The target is the ubiquitin-like protein NEDD8.

Target sequence: MLIKVKTLTGKEIELDIESGDKVERIKEKVEEKEGIPPAQQRLIFAGKQMNEDKTAADYKVVGGSVLHLVLALRGGC

Starting antibody Fv, with each chain numbered sequentially: VH: QVQLVQSGAEVKKPGASVKVSCKASGYNFAEYITHWVRQAPGQGLEWMGEIIPAIGFTNYNEKFNTRVTMTRDTSTSTVYMELSSLRSEDTAVYYCVLDTLSPDKDFLQYWGQGTTVTVSS VL: DIQLTQSPSFLSASVGDRVTITCSASTSVKYMEWYQQKPGKAPKLLIYTTSKRASGVPSRFSGSGSGTEFTLTISSLQPEDFATYYCHQAGTYPYTFGQGTKLEIK

The two are predicted to dock like this:
């Protein structure tokens, strides 16, 4: 399913994911497109910060969903 | 240079509310996160919560969840922390803390000067 | 909540001494931060991501550790280093601080 990841600067990244993908896998796909290590990524959807060990389905992410990407400033490398 | 300027000291009675402001200036960062941290007299540091001003995301320490509200005014680069139902143990210095990245992706952190809130009957 | 316990709580040392402060977490944490605070002032970030010095922090400050055990080391204590030091984890909500280590002149 196709989703969008939106940065705080307004840039939109399109990703193709499976509903069973863990959030850590979504972060890896963001890295492939943007070069941002997963450890520096915070993904926020529907007012919640997404945990790496949960899946897209756990957060009810569907085709056309927009996730917010925020840099994890304290934990980055 | 980046500066965080907080509103002035407050004296409140138990049961009242306080709203502390934190205005950021001297930077043009696209991404930043503001935290609120407090310190009671002679005590350690306590994280109260965070706000991401660009999207209005907030996450509160559950110790304060029903009593704290964080808001922002992006037009003035100001964030606010409001603490309601004040108690004597809420007497503390309240700090805003701004986390960001430099253009070279180094972590940068700035602290406000602190706001003393005194809760007394 | 992840409890951070610092050891020692109080430390008396002389200028030129090597000082080590430890921080033990109640469960595994990925990264540790270290802060310095002088009386009447806001805390100052010294170390982030366990071992990276913040901008302007002298090279005598170093951090290390992993899992549940982390350390801050001052290799040669200077007069301006007498302060209270805090460890801090910002990886798991709620973010928490250690109780502090007061470093004073012997």
């Amino acid at each position: 399913m196709l989703i969008k990841v939106k940065t705080l600067t307004g840039k939109e990244i399109e990703l193709d994911i499976e509903s069973g993908d863990k959030v850590e896998r979504i972060k890896e796909k963001v890295e492939e497109k943007e070069g941002i290590p997963p450890a520096q990524q915070r993904l926020i959807f529907a007012g919640k910060q997404m945990n790496e060990d949960k899946t897209a389905a756990d957060y009810k992410v569907v085709g056309g969903s927009v996730l917010h990407l925020v840099l994890a400033l304290r934990g980055g490398c | 240079q980046v500066q965080l300027v907080q509103s002035g000291a407050e004296v409140k009675k138990p049961g009242a509310s306080v709203k502390v402001s934190c205005k950021a200036s001297g930077y043009n960062f696209a991404e930043y996160i503001t935290h609120w941290v407090r310190q009671a007299p002679g005590q350690g540091l306590e994280w109260m919560g965070e706000i991401i001003p660009a999207i209005g995301f907030t996450n509160y320490n559950e110790k304060f969840n029903t009593r704290v509200t964080m808001t922002r005014d992006t037009s003035t680069s100001t964030v606010y922390m409001e603490l309601s139902s004040l108690r004597s143990e809420d007497t503390a210095v309240y700090y805003c803390v701004l986390d960001t990245l430099s253009p070279d992706k180094d972590f940068l952190q700035y602290w406000g000067q602190g706001t003393t809130v005194t809760v007394s009957s | 909540d992840i409890q951070l316990t610092q050891s020692p709580s109080f430390l008396s040392a002389s200028v030129g001494d090597r000082v080590t402060i430890t921080c033990s977490a109640s469960t595994s944490v990925k990264y540790m931060e270290w802060y310095q605070q002088k009386p009447g002032k806001a805390p100052k970030l010294l170390i982030y991501t366990t071992s990276k010095r913040a901008s302007g922090v002298p090279s005598r400050f170093s951090g290390s550790g992993s899992g549940t055990e982390f350390t801050l080391t001052i290799s040669s204590l200077q007069p301006e280093d007498f302060a209270t030091y805090y460890c801090h984890q910002a990886g798991t909500y709620p973010y928490t601080f250690g109780q502090g280590t007061k470093l004073e002149i012997k």

All structures and all shifts in binding described here are computational predictions, and none has been confirmed by measurement.

As a variant of the starting design, the mutant with heavy-chain I33F and F107Y is predicted to be a weaker binder of NEDD8. Ile33 in CDR-H1 originally rests against Leu73 of the target's C-terminal tail, whereas the larger phenylalanine meets target Arg42 and Val70 instead. In CDR-H3, Phe107 touches both Leu73 and Arg74 of the target, but tyrosine keeps only Leu73. Looser packing around the tail may explain the loss, though it cannot be assigned to either change alone. The starting sequence remains the working design.

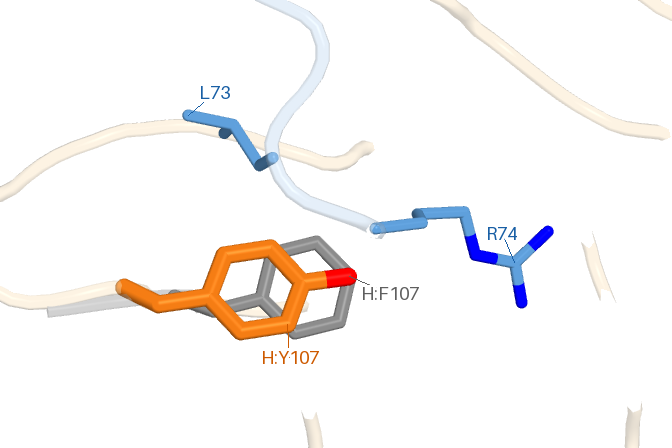
Heavy-chain F107Y beside target Leu73 and Arg74, with the old side chain in gray, the new one in orange and the target's residues in blue. These views use one predicted model apiece and draw its polar contacts as dashes; the text goes by what most predictions agree on, which may be fewer bonds.

The mutant combining heavy-chain E50R with light-chain T49S is predicted to bind far worse, and is set aside. Glu50 in CDR-H2 forms a salt bridge with target Arg42, while Thr49 in CDR-L2 only grazes target Arg74 and Gly76. The mutant cannot be placed reliably on the target, so its new contacts are unknown. The charge reversal is the likelier cause, since it replaces an attractive ion pair with the prospect of arginine facing arginine.

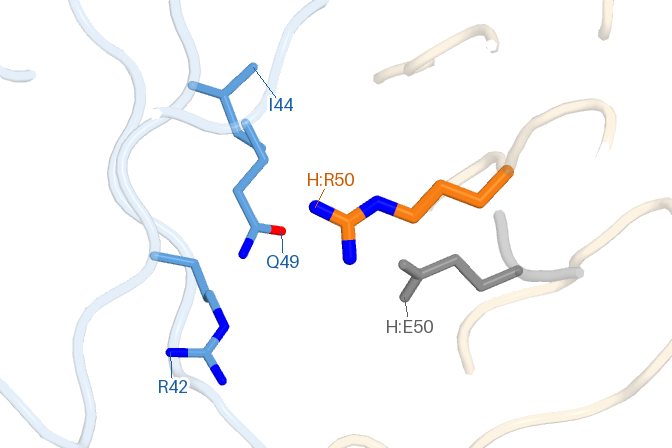
Heavy-chain E50R with target Arg42, Ile44 and Gln49.

In the modelled complex, the mutant with heavy-chain I55R and F57A binds far less favorably than the working design, which is retained. Both positions lie in CDR-H2 and cover the hydrophobic patch around target Ile44. Ile55 contacts target Ile44 and His68, and Phe57 spreads over target Ile44, Gly47 and Lys48. Again no dependable binding arrangement emerges. Presumably the patch is poorly served when a charge replaces one nonpolar partner and a methyl group replaces the other.

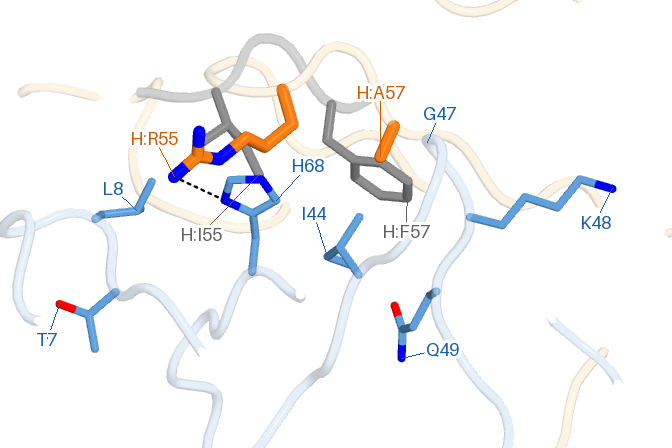
Heavy-chain I55R and F57A with target Leu8, Ile44, Gly47, Lys48 and His68.

The heavy-chain E31N mutant is expected to be about as effective a binder as the working design, and is not adopted. Glu31 in CDR-H1 lies against target Leu8 and Leu71 without forming a salt bridge. The shorter, neutral asparagine only brushes Leu8, which suggests that neither the charge nor the reach of glutamate matters much here.

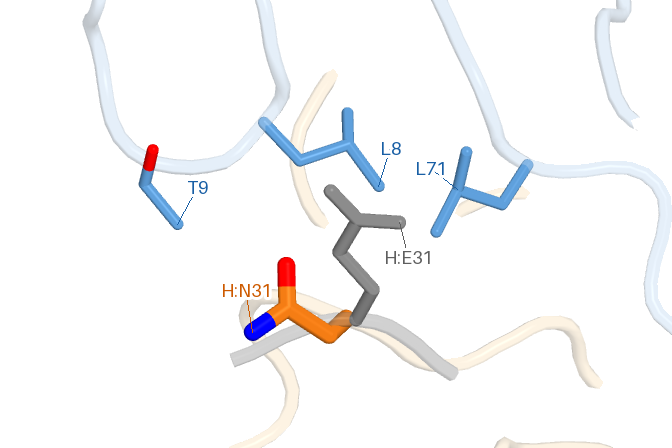
Heavy-chain E31N near target Leu8, Thr9 and Leu71.

The mutant with heavy-chain T100S and L101V is predicted to bind about as well as the working design, which stays unchanged. Each change removes a carbon from a CDR-H3 side chain. The marginal contact of Thr100 with target Leu73 fades with serine. Valine at 101 keeps target Leu73 but no longer reaches target Leu71, so leucine's contact there seems to be worth little.

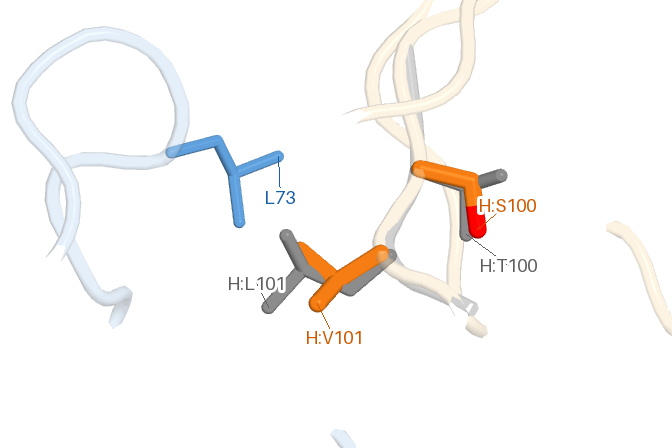
Heavy-chain T100S and L101V beside target Leu73, with the old binder superimposed on the new pose.

In the computed complex, the heavy-chain E31M mutant binds about as favorably as the working design, and is not kept. Methionine preserves the contact that Glu31 makes with target Leu8 and exchanges target Leu71 for Thr9. A nonpolar side chain might seem the natural neighbor for leucine, yet acidic, amide and hydrophobic residues all fare alike. Position 31 of the heavy chain therefore looks like a tolerant edge of the interface.

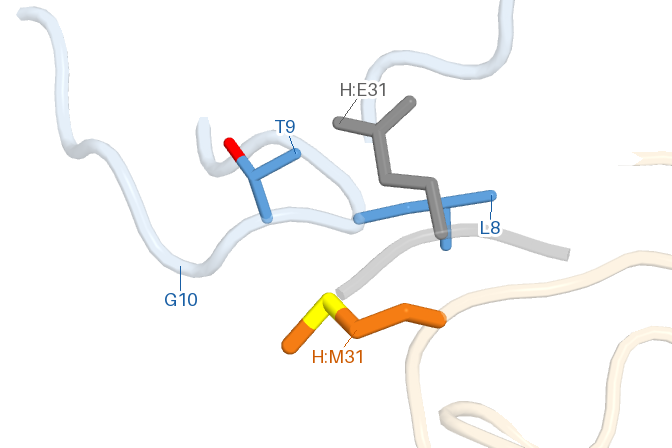
Heavy-chain E31M near target Leu8, Thr9 and Gly10, with the old binder superimposed on the new pose.

Compared with the working design, the mutant with heavy-chain D99E and light-chain Y31N is predicted to be a stronger binder. Asp99 in CDR-H3 touches target Leu73 and forms a salt bridge with target Arg74. Glutamate keeps the bridge and gives up Leu73. In CDR-L1, Tyr31 lies against target Gly75, whereas asparagine only skims target Gly76 and Cys77. Light-chain His88 also loses its hydrogen bond to Arg74.

These contacts do not account for the gain. The longer glutamate may meet the arginine in a better geometry, or the smaller asparagine may leave the tail more room. Both changes enter the working design.

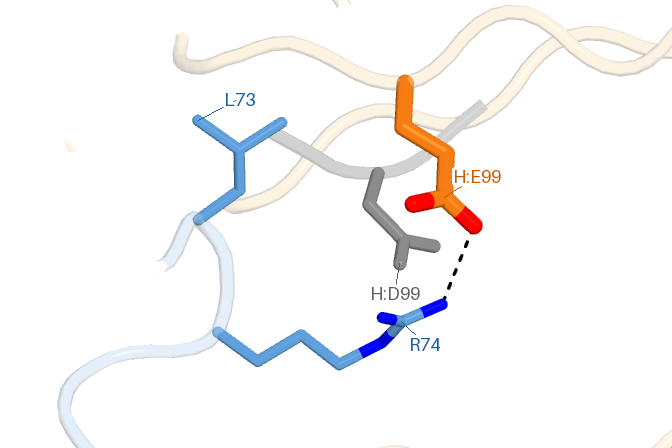
Heavy-chain D99E with target Leu73 and Arg74.

The heavy-chain F57Y mutant is predicted to bind about as well as this new working design. Phenylalanine and tyrosine cover the same target residues, Ile44, Gly47, Lys48 and Gln49. The shared flat ring appears to do the work, with no evident benefit from the hydroxyl. Phe57 stays.

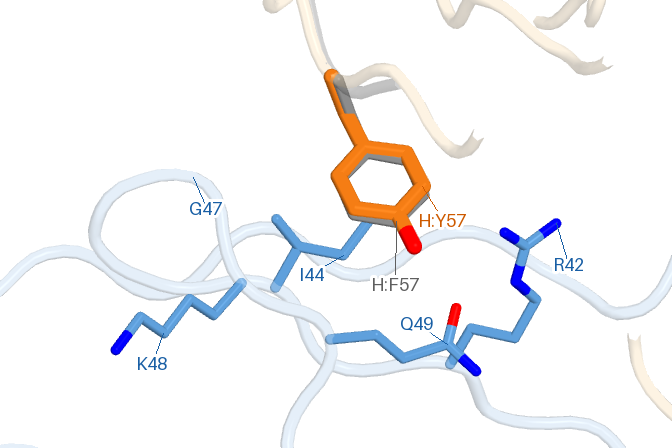
Heavy-chain F57Y with target Ile44, Gly47, Lys48 and Gln49.

In the modelled complex, the mutant with heavy-chain Y32I and Q109L binds more favorably than the working design. Tyr32 in CDR-H1 makes only glancing contact with target Leu8, and isoleucine makes no lasting contact with the target. In CDR-H3, Gln109 hardly reaches target Arg74, whereas leucine settles against it. Heavy-chain His35 and light-chain Tyr35 gain hydrogen bonds to that arginine, and heavy-chain Glu99 now lies along it as well.

In exchange, heavy-chain Ile33 and Phe107 let go of target Leu73, and light-chain Thr49 loses a hydrogen bond to the Arg74 backbone. Arginine has a hydrocarbon stem and a charged tip, and a better enclosure of both plausibly explains the gain. The two changes, untested separately, are carried forward together.

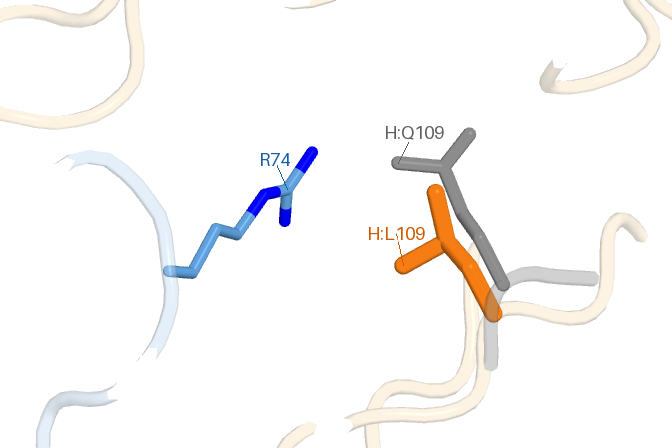
Heavy-chain Q109L beside target Arg74.

Relative to the working design, the mutant with heavy-chain E99D and light-chain K30H is expected to be a much weaker binder, and is discarded. The restored aspartate still forms a salt bridge with target Arg74 but lacks glutamate's packing against it. Heavy-chain His35 loses its hydrogen bond to the arginine, while heavy-chain Phe107 regains target Leu73. In CDR-L1, histidine rests on target Cys77, where Lys30 only grazes Gly75 and Cys77. Together with the earlier gain, this suggests that the length of the acid at 99 matters, although each comparison includes a second change.

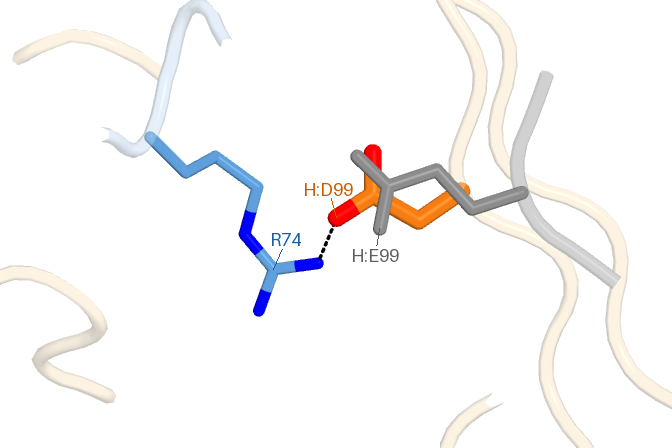
Heavy-chain E99D beside target Arg74.

The mutant with heavy-chain F57L and L109E is predicted to bind far worse, so the working design stands. Leucine at 57 keeps target Ile44 and Gly47 but falls short of Lys48 and Gln49, which the ring covers. Glutamate at 109 replaces nonpolar contact with target Arg74 by a salt bridge. The binder shifts on the target, heavy-chain Ile55 trades target Ile44 for Leu8, and heavy-chain His35 loses its bond to Arg74. The smaller cover on the patch may be responsible, as may crowding another acid around an arginine that already has acidic partners.

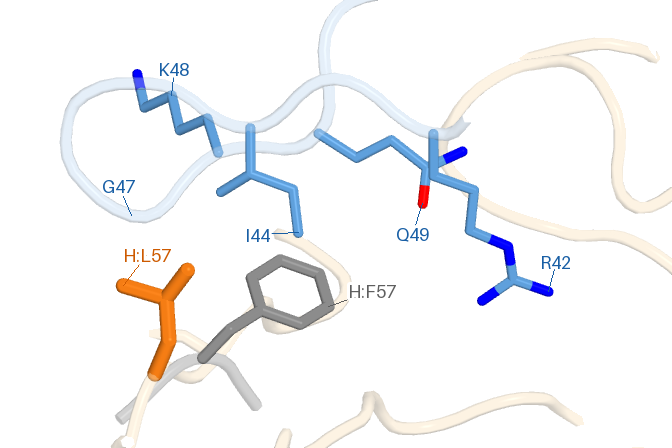
Heavy-chain F57L with target Ile44, Gly47, Lys48 and Gln49.

In the computed complex, the heavy-chain L101F mutant binds more favorably than the working design. Leu101 at this stage touches only target Leu73, whereas phenylalanine spans target Gln40, Leu71, Ala72 and Leu73. Heavy-chain Phe107 and light-chain Tyr48 also close onto Leu73, and heavy-chain Ile33 meets target Val70. Heavy-chain Ile52 loses target Leu8, and heavy-chain His35 and light-chain Tyr35 lose their hydrogen bonds to target Arg74.

Here the gain belongs to a single change. Valine and leucine fare alike at this position, so the advantage probably comes from a ring broad enough to cover the base of the tail. Phe101 joins the working design.

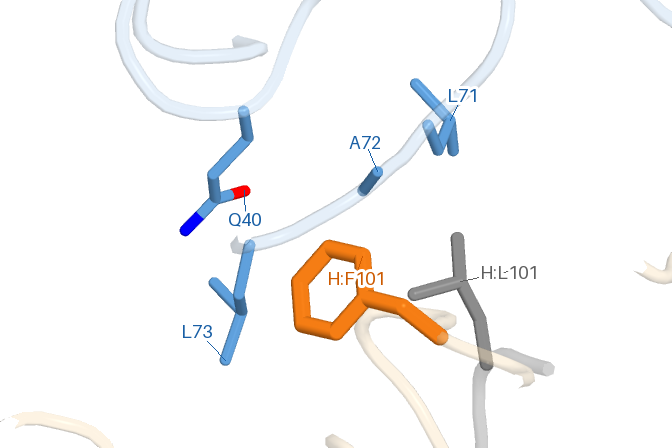
Heavy-chain L101F with target Gln40, Leu71, Ala72 and Leu73, with the old binder superimposed on the new pose.

As a variant of the working design, the mutant with heavy-chain A30N and F57Y is predicted to be a weaker binder, and is dropped. Position 30 in CDR-H1 only brushes target Leu8 with either residue. Tyrosine at 57 keeps target Ile44, Gly47 and Lys48 but loses Gln49. Heavy-chain His35 and light-chain Tyr35 recover their bonds to target Arg74, and heavy-chain Ile52 returns to Leu8. However, light-chain Ala90 and Tyr95 lose hydrogen bonds to the backbone of target Gly75, which may be the greater cost. Since F57Y alone was neutral earlier, either A30N or the altered background could be responsible.

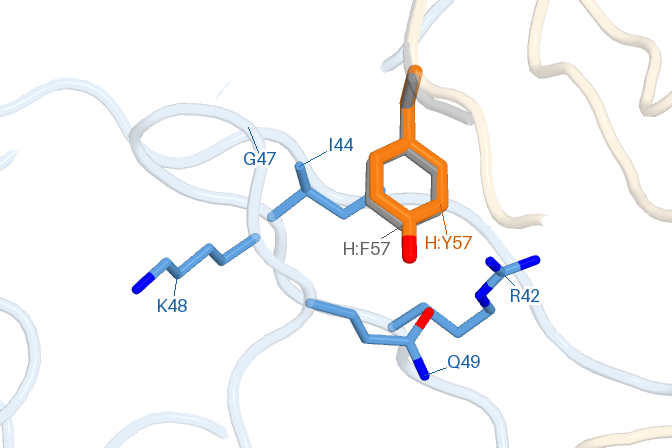
Heavy-chain F57Y with target Ile44, Gly47, Lys48 and Gln49.

The mutant with heavy-chain H35D and I55Y is predicted to bind far worse than the working design, and is not taken further. Aspartate at 35 in CDR-H1 turns a faint contact with target Arg74 into a salt bridge, but light-chain His88 loses the hydrogen bond it had recovered with that arginine. Tyrosine at 55 keeps target His68 and leaves Ile44 for Leu8 and Val70. Heavy-chain Phe57 comes off Ile44 too.

New contacts elsewhere, including a hydrogen bond from heavy-chain Glu99 to the backbone of target Leu73, do not compensate. Once more, an added salt bridge accompanies a poorer hold on Ile44, and either could contribute to the loss.

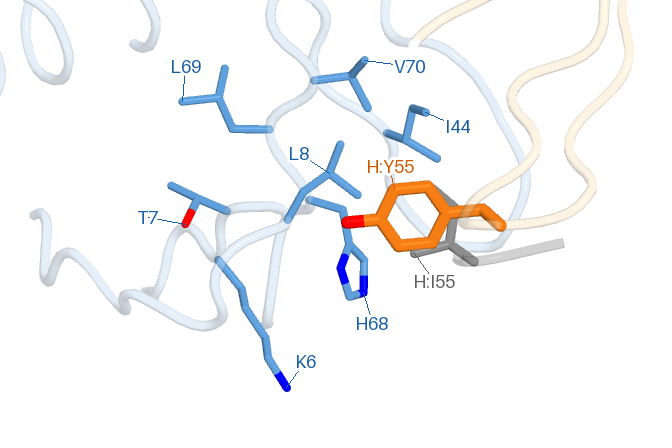
Heavy-chain I55Y with target Leu8, Ile44, His68 and Val70.

In the modelled complex, the mutant with heavy-chain I55V and F57Y binds far less favorably than the working design, which is kept. Valine, only one carbon smaller than isoleucine, loses target Ile44 and scarcely reaches His68. Tyrosine at 57 covers target Ile44 and Gly47 but no longer Lys48 or Gln49, and light-chain Tyr95 loses its bond to the backbone of target Gly75. The other mutants containing F57Y fare better than this one, so the shortened side chain at 55 is the main suspect.

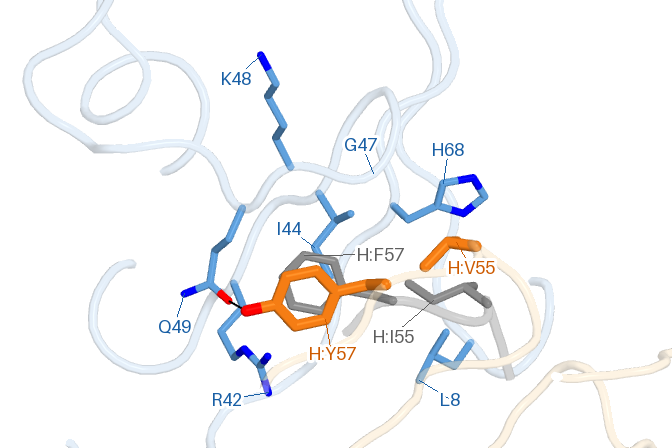
Heavy-chain I55V and F57Y with target Ile44, Gly47, Lys48, Gln49 and His68.

Against the working design, the mutant with light-chain H88Y and Y95R is expected to be a weaker binder, and is not adopted. Both positions are in CDR-L3. His88 hydrogen-bonds to target Arg74, which the bulkier tyrosine merely grazes. Tyr95 lies against target Gly75 and bonds to its backbone, whereas arginine loses these contacts and brings a positive charge close to target Arg42. Light-chain Ala90 also loses its backbone bond to Gly75, although light-chain Tyr35 gains a bond to Arg74. Charge repulsion and a looser tail are both plausible causes.

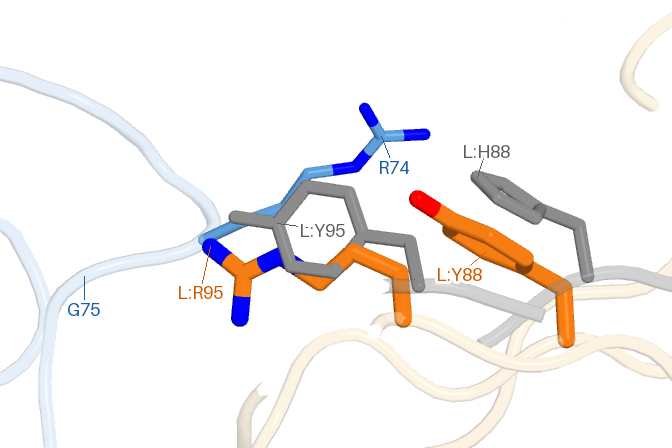
Light-chain H88Y and Y95R with target Arg74 and Gly75.

The best design overall carries heavy-chain Y32I, D99E, L101F and Q109L with light-chain Y31N. It is predicted to bind far better than the starting design, and its interface is modelled with confidence.

Final sequence: VH: QVQLVQSGAEVKKPGASVKVSCKASGYNFAEIITHWVRQAPGQGLEWMGEIIPAIGFTNYNEKFNTRVTMTRDTSTSTVYMELSSLRSEDTAVYYCVLETFSPDKDFLLYWGQGTTVTVSS VL: DIQLTQSPSFLSASVGDRVTITCSASTSVKNMEWYQQKPGKAPKLLIYTTSKRASGVPSRFSGSGSGTEFTLTISSLQPEDFATYYCHQAGTYPYTFGQGTKLEIK

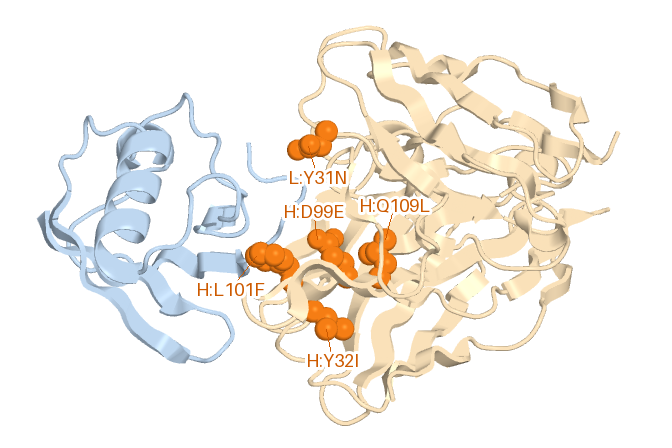
The whole final complex, with the target in pale blue, the binder in pale orange and the side chains that differ from the start as orange spheres.

The predictions favor a binder that holds both the C-terminal tail of NEDD8 and its Ile44 patch. Target Arg74 is best served by a mixed pocket, with salt bridges from heavy-chain Glu99 and light-chain Glu33, a hydrogen bond from light-chain His88 and nonpolar contact from heavy-chain Phe107. Heavy-chain Leu109 belongs to a favorable pair of changes, though it is not a prominent contact in the final model. The stretch from target Leu71 to Leu73 favors a broad aromatic side chain at heavy-chain 101, the only improvement traced to a single change. Light-chain Ala90 and Tyr95 secure the backbone of target Gly75.

On the body of the target, the predictions favor an acid at heavy-chain 50 opposite Arg42, supported by a hydrogen bond from light-chain Tyr93. They also favor isoleucine at heavy-chain 55 and an aromatic ring, preferably phenylalanine, at 57 over the Ile44 patch, with heavy-chain Ile33 and Ile52 against target Val70. Heavy-chain 31 tolerates varied chemistry. The features to avoid, all inferred from paired changes, are positive charge near target Arg42, extra acids around target Arg74, a shorter acid at heavy-chain 99, and replacements that uncover target Ile44 or release the Gly75 backbone.